Scientist: The target is a cytidylate kinase from the TACK group: METLRLVVAVSGTPGSGKTTYARFIAERYNLRYVSSGSLFREMAKKLGVDLIRLHSMAEENEDIDRAVDSRAIEEAKKGNVVIEGHLAVWLLKDIADVKVIFDAPLEVRARRIAQRESIPLEKALEEIKIREKSNYERARRYYNLDIRDYTVADLVVNTYPLDVEAVKSVVAAFIDGYLRARMRIGV

The starting minibinder has 64 residues: QIEFDSKDAILTWPTFSGGIAQVFEIDDKKYLVFIDKDGKIAKVYQFDNGKVYKLKDNEWVRQQ

Modelled complex:
Amino acid sequence: METLRLVVAVSGTPGSGKTTYARFIAERYNLRYVSSGSLFREMAKKLGVDLIRLHSMAEENEDIDRAVDSRAIEEAKKGNVVIEGHLAVWLLKDIADVKVIFDAPLEVRARRIAQRESIPLEKALEEIKIREKSNYERARRYYNLDIRDYTVADLVVNTYPLDVEAVKSVVAAFIDGYLRARMRIGV
Amino acid sequence: QIEFDSKDAILTWPTFSGGIAQVFEIDDKKYLVFIDKDGKIAKVYQFDNGKVYKLKDNEWVRQQ
């Protein structure tokens, strides 16, 4: 029987780099890695629909998003996992041991997405705005959650002034500190 | 008339309502079935060649 477990919730704005850091956390602390995006893609694949169509259905049918969210919560309850998703920090506020939000200025995030996906900057900016509005409205409608309220997080990182290795160091220092503090309390 | 046997599901996930969501493949069509906590079917979607239908009053209604 394990006496210690670690559940980390990771959220962030589109283009903030949250996936990079969620995977780093999973690797560093030997945790399973689950993302709401990967669960959504699993459902789309099983249904034989493209991801855009399933997203459109989810905007009109709360059952789809709620099933994905329920599966993410189920995975979090199993322990020793990083759960990454736009709503993860808020949905898991009472389950996760550590809650981290990654952010960056809108212009920075749009440039990162435009380069990564090889699309015009204006298109990347429009897609970010649509996704953020959609996520905000669903969180309020389905769960009465405000995903612009960062006070639920244990750590919020603005990734723009830091390179990837620096952000990893900040995140590791926080989680290591948390684990040391918890060990002293658990004694 | 289509029968959904839980043993044939290719995906089974929990829902917030205490039920489950299941995916089936029957006759080259996919079905997303929401089953309530009492085991009764609450909603059914059919996916056929990129088109989506919802079962309403024993009829398949095209969803846009």

Where do they meet?

Colleague: The binder's strands lie against a mostly helical site, where the target's hydrophobic L39, M43, L47, M57 and I64 sit among polar K46, N61, D63, R66, S70 and R71. All structures and outcomes here are predictions, not measurements.

Scientist: Take L11Y+P14V+Y31H in the binder. In strand 1, L11 touches target K46, and P14 target S70, R71 and E74. Y31 grazes target L47.

Colleague: That design is predicted to bind far worse than the start. It has no reliable pose, so contacts cannot single out a cause.

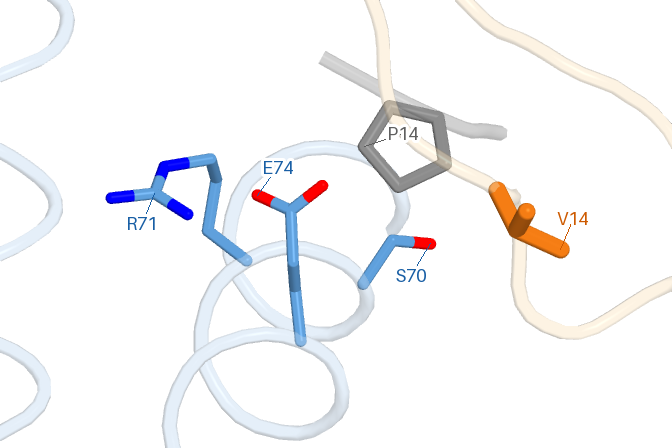
P14V beside target S70, R71 and E74, with the old side chain gray, the new one orange and target residues blue. Throughout, dashed lines are the polar contacts of just the one model drawn; the discussion ignores those that don't recur across predictions.

Scientist: What about S17D+A21L? Loop residue S17 has no lasting contact, and A21 in strand 2 hardly reaches target A67.

Colleague: Predicted affinity increases, making this the best design so far, and both changes stay. L21 reaches target M43, while D17 finds no steady partner. Added hydrophobic contact may explain the gain, though neither change appears alone.

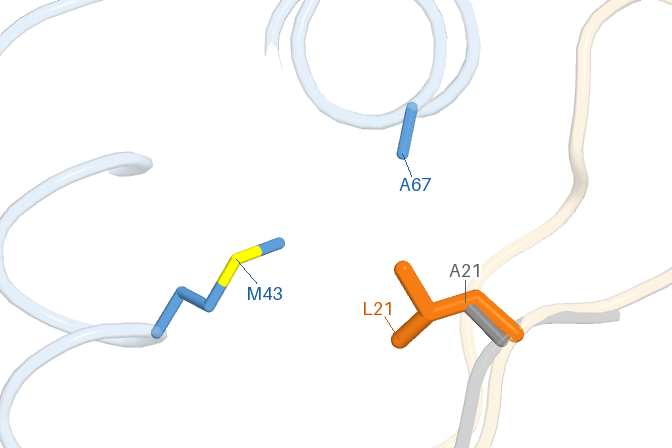
A21L with target M43 and A67.

Scientist: On that background, F16W+K30I? Loop residue F16 touches target R66 and Y143 and hydrogen-bonds through its backbone to S70. K30, in strand 3, meets target L47 and bonds to K46's backbone.

Colleague: The pair is expected to hurt badly. No dependable pose emerges; tryptophan's bulk is one possible cause.

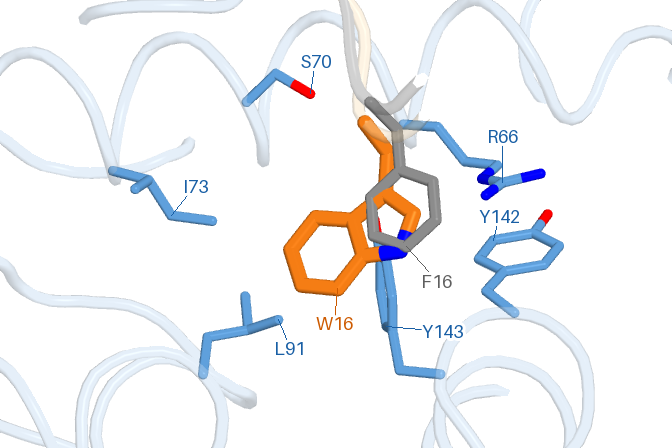
F16W among target R66, S70, I73, L91, Y142 and Y143.

Scientist: And P14Q+V52A? P14 rests against target S70 and E74, while V52 in strand 5 skims target R53 and M57.

Colleague: These are predicted to be tolerated, ranking about level, and are not kept. Q14 still touches target E74 and makes a backbone hydrogen bond to S70, while A52 stays marginal. Neither original side chain seems essential.

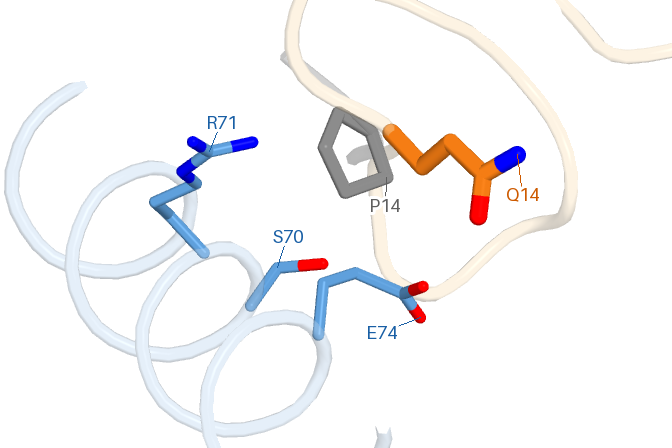
P14Q near target S70, R71 and E74.

Scientist: How does L21K+K30R fare? L21 contacts target M43, and K30 holds target K46 and L47.

Colleague: It ranks far below the best design so far. R30 bonds to the backbones of target K45 and K46, but K21 trades target M43 for A67, and binder W13 loses target L39 and E42. Charge may fit poorly beside that hydrophobic patch.

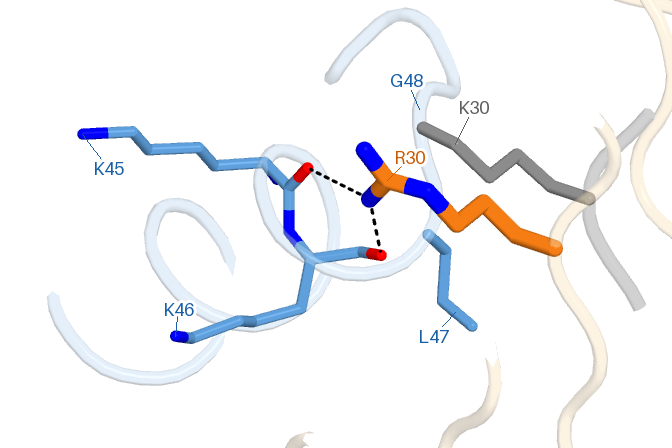
K30R with target K45, K46, L47 and G48.

Scientist: Consider L11V+Y45F+K51Q. L11 leans on target K46, Y45 in strand 4 hydrogen-bonds to target N61, and K51 brushes target R53.

Colleague: Predicted affinity decreases. V11 loses steady contact, and Q51 remains peripheral. F45 touches target M57 and N61 but has no hydroxyl for the hydrogen bond, which plausibly contributes.

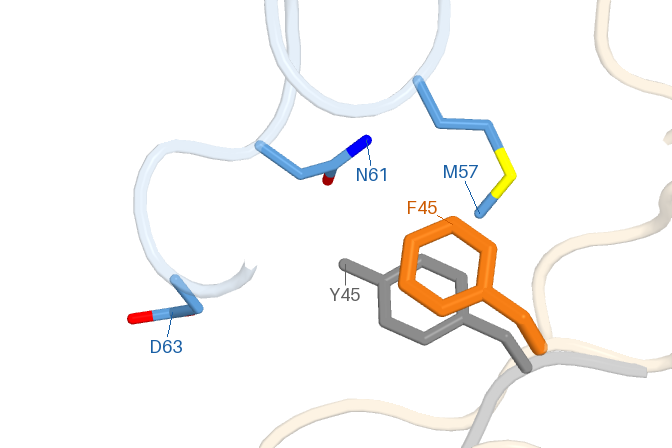
Y45F beside target M57, N61 and D63.

Scientist: What of L11K+V52I, replacing the leucine at target K46 and the valine near target R53 and M57?

Colleague: That ranks much lower, with no trustworthy pose. A lysine might be repelled by target K46, but that is conjecture.

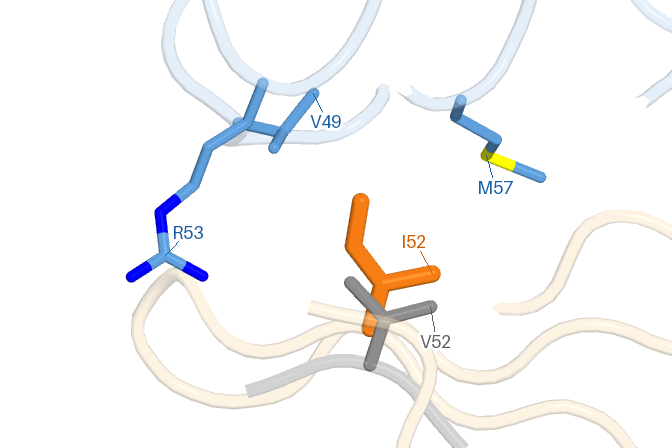
V52I near target V49, R53 and M57.

Scientist: P14R+L21Q alters the residues touching target S70 and E74, and M43, respectively. What happens?

Colleague: It is predicted to be very damaging, and the placement is uncertain. Losing leucine's hydrophobic surface could matter, as could arginine's size.

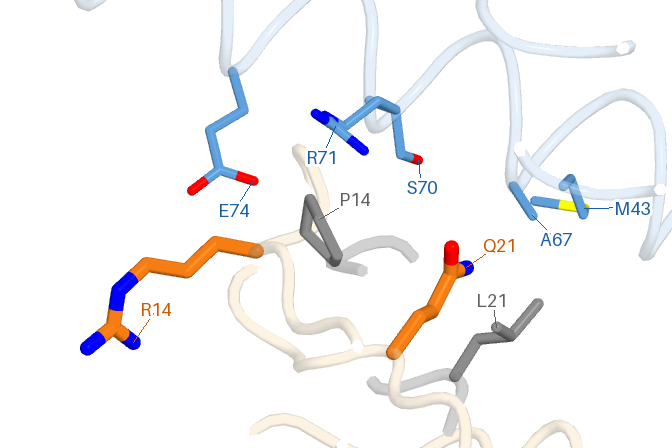
P14R and L21Q with target M43, A67, S70, R71 and E74.

Scientist: Now V23F+Y45S. V23, in strand 2, sits against target L47, and Y45 bonds to target N61.

Colleague: Predicted affinity falls sharply, with no settled pose. Phenylalanine may crowd target L47, and serine is probably too short to reach N61.

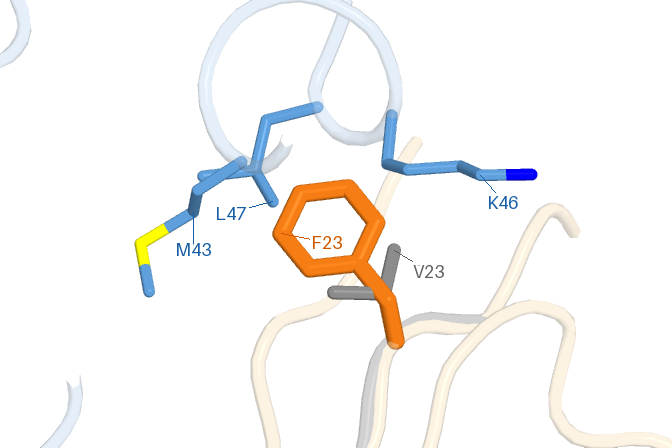
V23F laid onto the earlier design's pose, beside target M43, K46 and L47.

Scientist: And I10V+K30E? I10's backbone hydrogen-bonds to target K46, and K30 contacts both K46 and L47.

Colleague: This is expected to hurt greatly. Without a credible pose the cause is unclear, although glutamate cannot donate lysine's hydrogen bond.

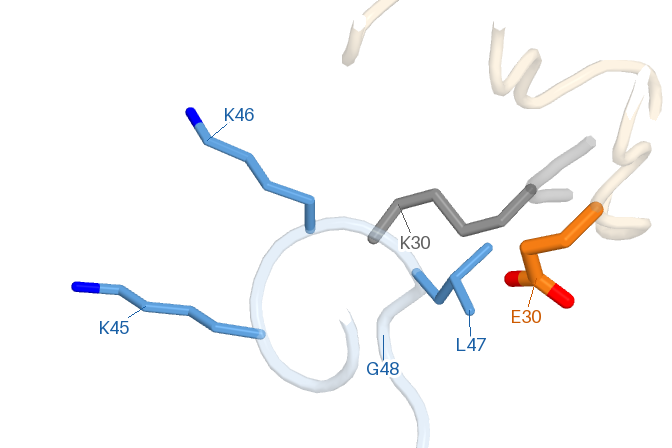
K30E with target K45, K46, L47 and G48.

Scientist: What about F16E+F47P? F16 meets target R66, S70 and Y143. Binder F47, in strand 4, covers target L47, V49 and M57.

Colleague: The design is predicted to bind much worse and has no convincing pose. Both aromatic rings go, and proline may disrupt the strand.

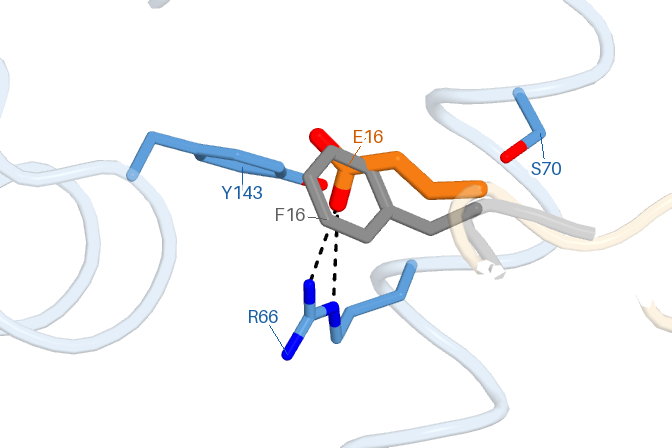
F16E near target R66, S70 and Y143.

Scientist: Take L11Y+L21Q+V52A, where the old residues touch target K46, M43 and, faintly, R53 and M57.

Colleague: It ranks far lower. Y11 still meets target K46, and A52 touches M57. Q21 bonds to target A67's backbone instead of meeting M43, and binder W13 again loses target L39 and E42. As with lysine, a polar residue at 21 may unsettle that patch.

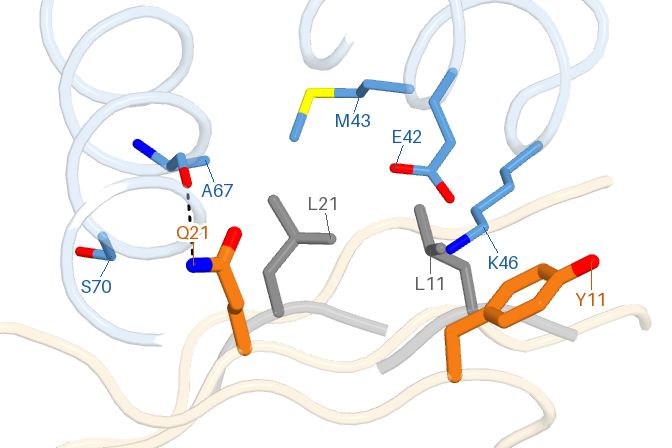
L21Q and L11Y with target E42, M43, K46, A67 and S70.

Scientist: Then L11D+F16M+K30P? L11 touches target K46, F16 target R66, S70 and Y143, and K30 target K46 and L47.

Colleague: Together they are predicted to be advantageous, and all three carry into the new best design so far. D11 forms a salt bridge with target R71, M16 lies against target S70, I73 and Y143, and P30 keeps target L47. Binder T12 and P14 gain backbone bonds to target R71 and S70. Charge pairing and closer strand contact may outweigh the lost hydrogen bonds to target K46 and L21's lost contact with M43.

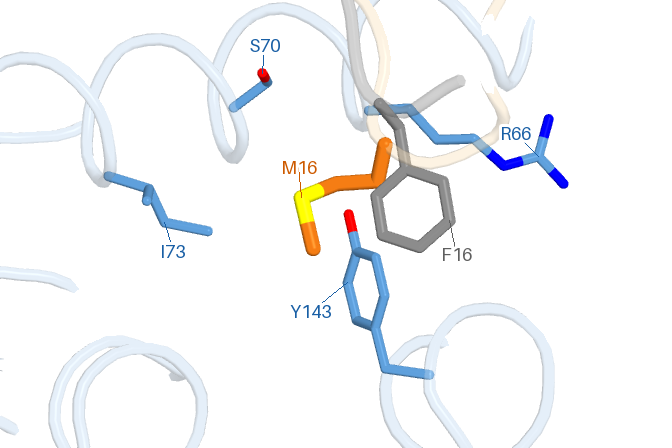
F16M among target R66, S70, I73 and Y143.

Scientist: From there, T12I+V23I? T12's backbone bonds to target R71, and V23 meets target L47.

Colleague: Predicted affinity drops steeply. I12 has no stable contact, I23 only skims target K46 and L47, and binder D11 loses its salt bridge. The larger side chains may shift strand 1 away from target R71.

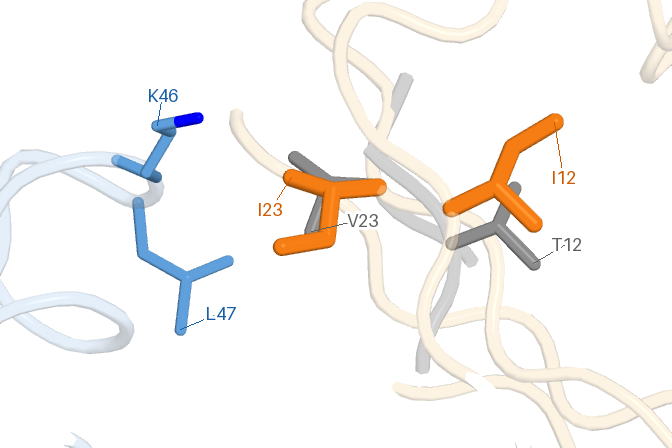
V23I and T12I with target K46 and L47.

Scientist: How about M16L+L32W+K43L? M16 touches target S70, I73 and Y143, L32 in strand 3 meets target L47, and binder K43 hydrogen-bonds to target N61.

Colleague: That ranks much lower, and no pose is reliable. Tryptophan may be too large, and leucine at 43 cannot make lysine's bond, but the effects are inseparable.

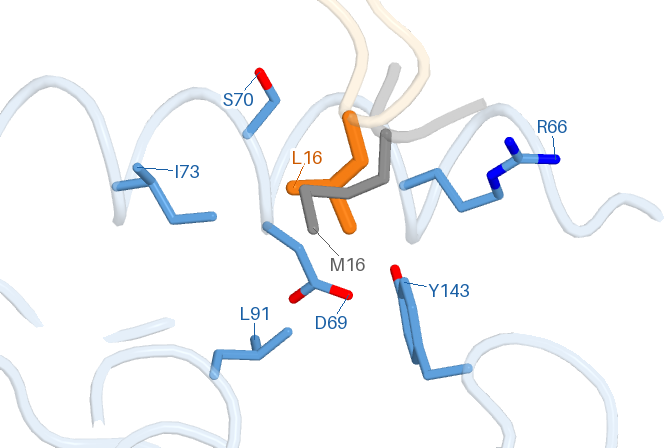
M16L among target R66, D69, S70, I73, L91 and Y143.

Scientist: What does P14K+F34H do? P14 bonds to target S70 and touches E74. F34, in strand 3, lies across target N61, D63 and I64.

Colleague: It is predicted to bind far worse. K14 makes only glancing contacts. H34 hydrogen-bonds to target D63 but loses N61 and I64, perhaps a poor exchange for a hydrophobic ring.

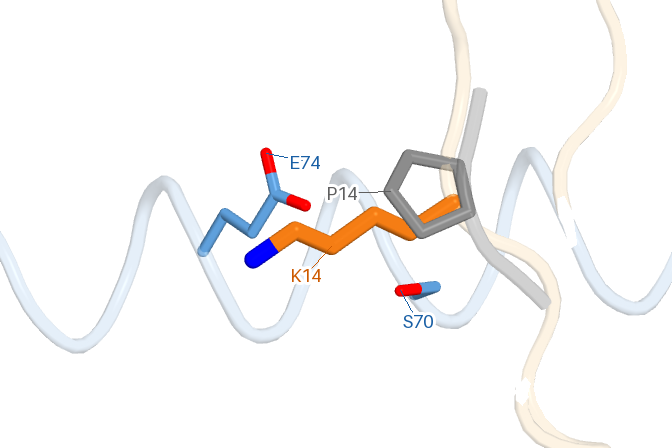
P14K near target S70 and E74.

Scientist: And P14K+G19T? P14 has those same contacts, and G19 in strand 2 has no steady partner.

Colleague: This pair is expected to help, and both changes enter the best design so far. K14 keeps the backbone bond to target S70, while T19 and binder T15 now touch target D63, plausibly extending the interface. Lysine can evidently fit at 14, which casts suspicion on F34H in the previous design.

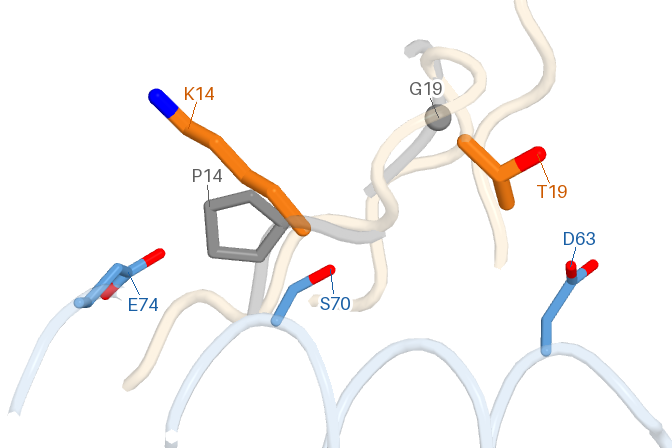
P14K and G19T with target D63, S70 and E74.

Scientist: What about W13Y+Y45Q? W13, in strand 1, spans target L39, M43, A67, V68 and R71. Y45 touches target M57 and bonds to N61.

Colleague: It ranks lower. Y13 loses target L39 and V68, and Q45 scarcely reaches M57 and no longer bonds to N61. Both smaller residues probably cover the site less well.

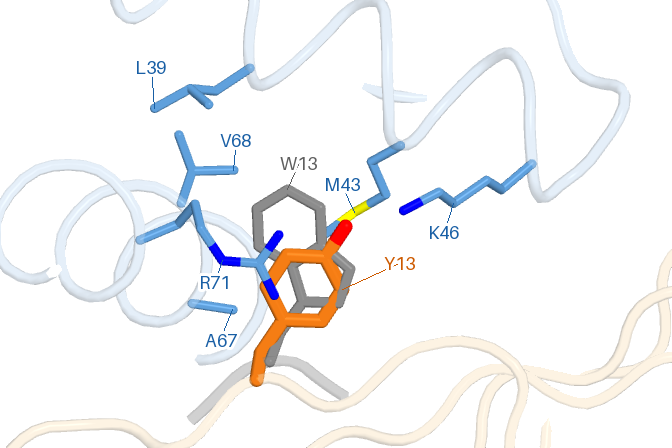
W13Y among target L39, M43, K46, A67, V68 and R71.

Scientist: Which design is best overall?

Colleague: The one carrying L11D+P14K+F16M+S17D+G19T+A21L+K30P, which is predicted to bind far better than the start, with a confidently modelled interface: QIEFDSKDAIDTWKTMDGTILQVFEIDDKPYLVFIDKDGKIAKVYQFDNGKVYKLKDNEWVRQQ

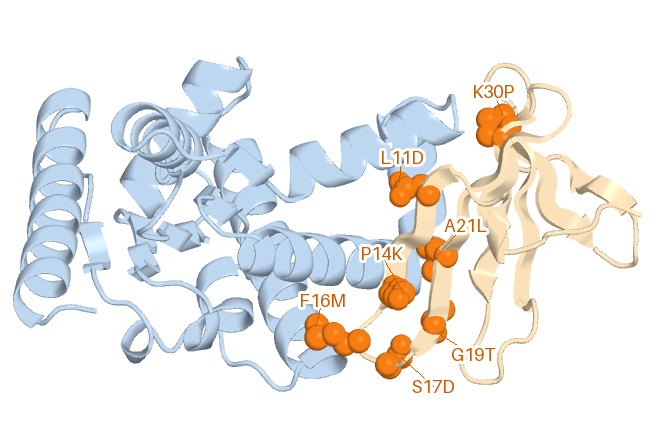
The final complex, target pale blue and binder pale orange, with side chains that differ from the start as orange spheres.

Scientist: So what does this target want from a binder?

Colleague: The predictions favor an edge of backbone hydrogen bonds, from binder positions 12, 14 and 16 to target R71 and S70, with tryptophan at 13 covering the patch around target L39, M43 and V68. Acidic residues suit the basic rim: in the final model, D11 pairs with target K46 and R71, and D17 with R66, despite lying near target D63.

They also favor modest hydrophobic residues at binder 23, 30 and 32 around target L47, leucine at 21, methionine at 16, and threonine at 19 against target D63. Phenylalanines at 34 and 47 cover target I64 and M57, while binder K43 and Y45 hydrogen-bond to target N61.

They lean against polar residues at 21 or 34, extra bulk at 23 or 32, shrinking W13 and replacing Y45. Since those changes all come in combinations, each warning is an inference.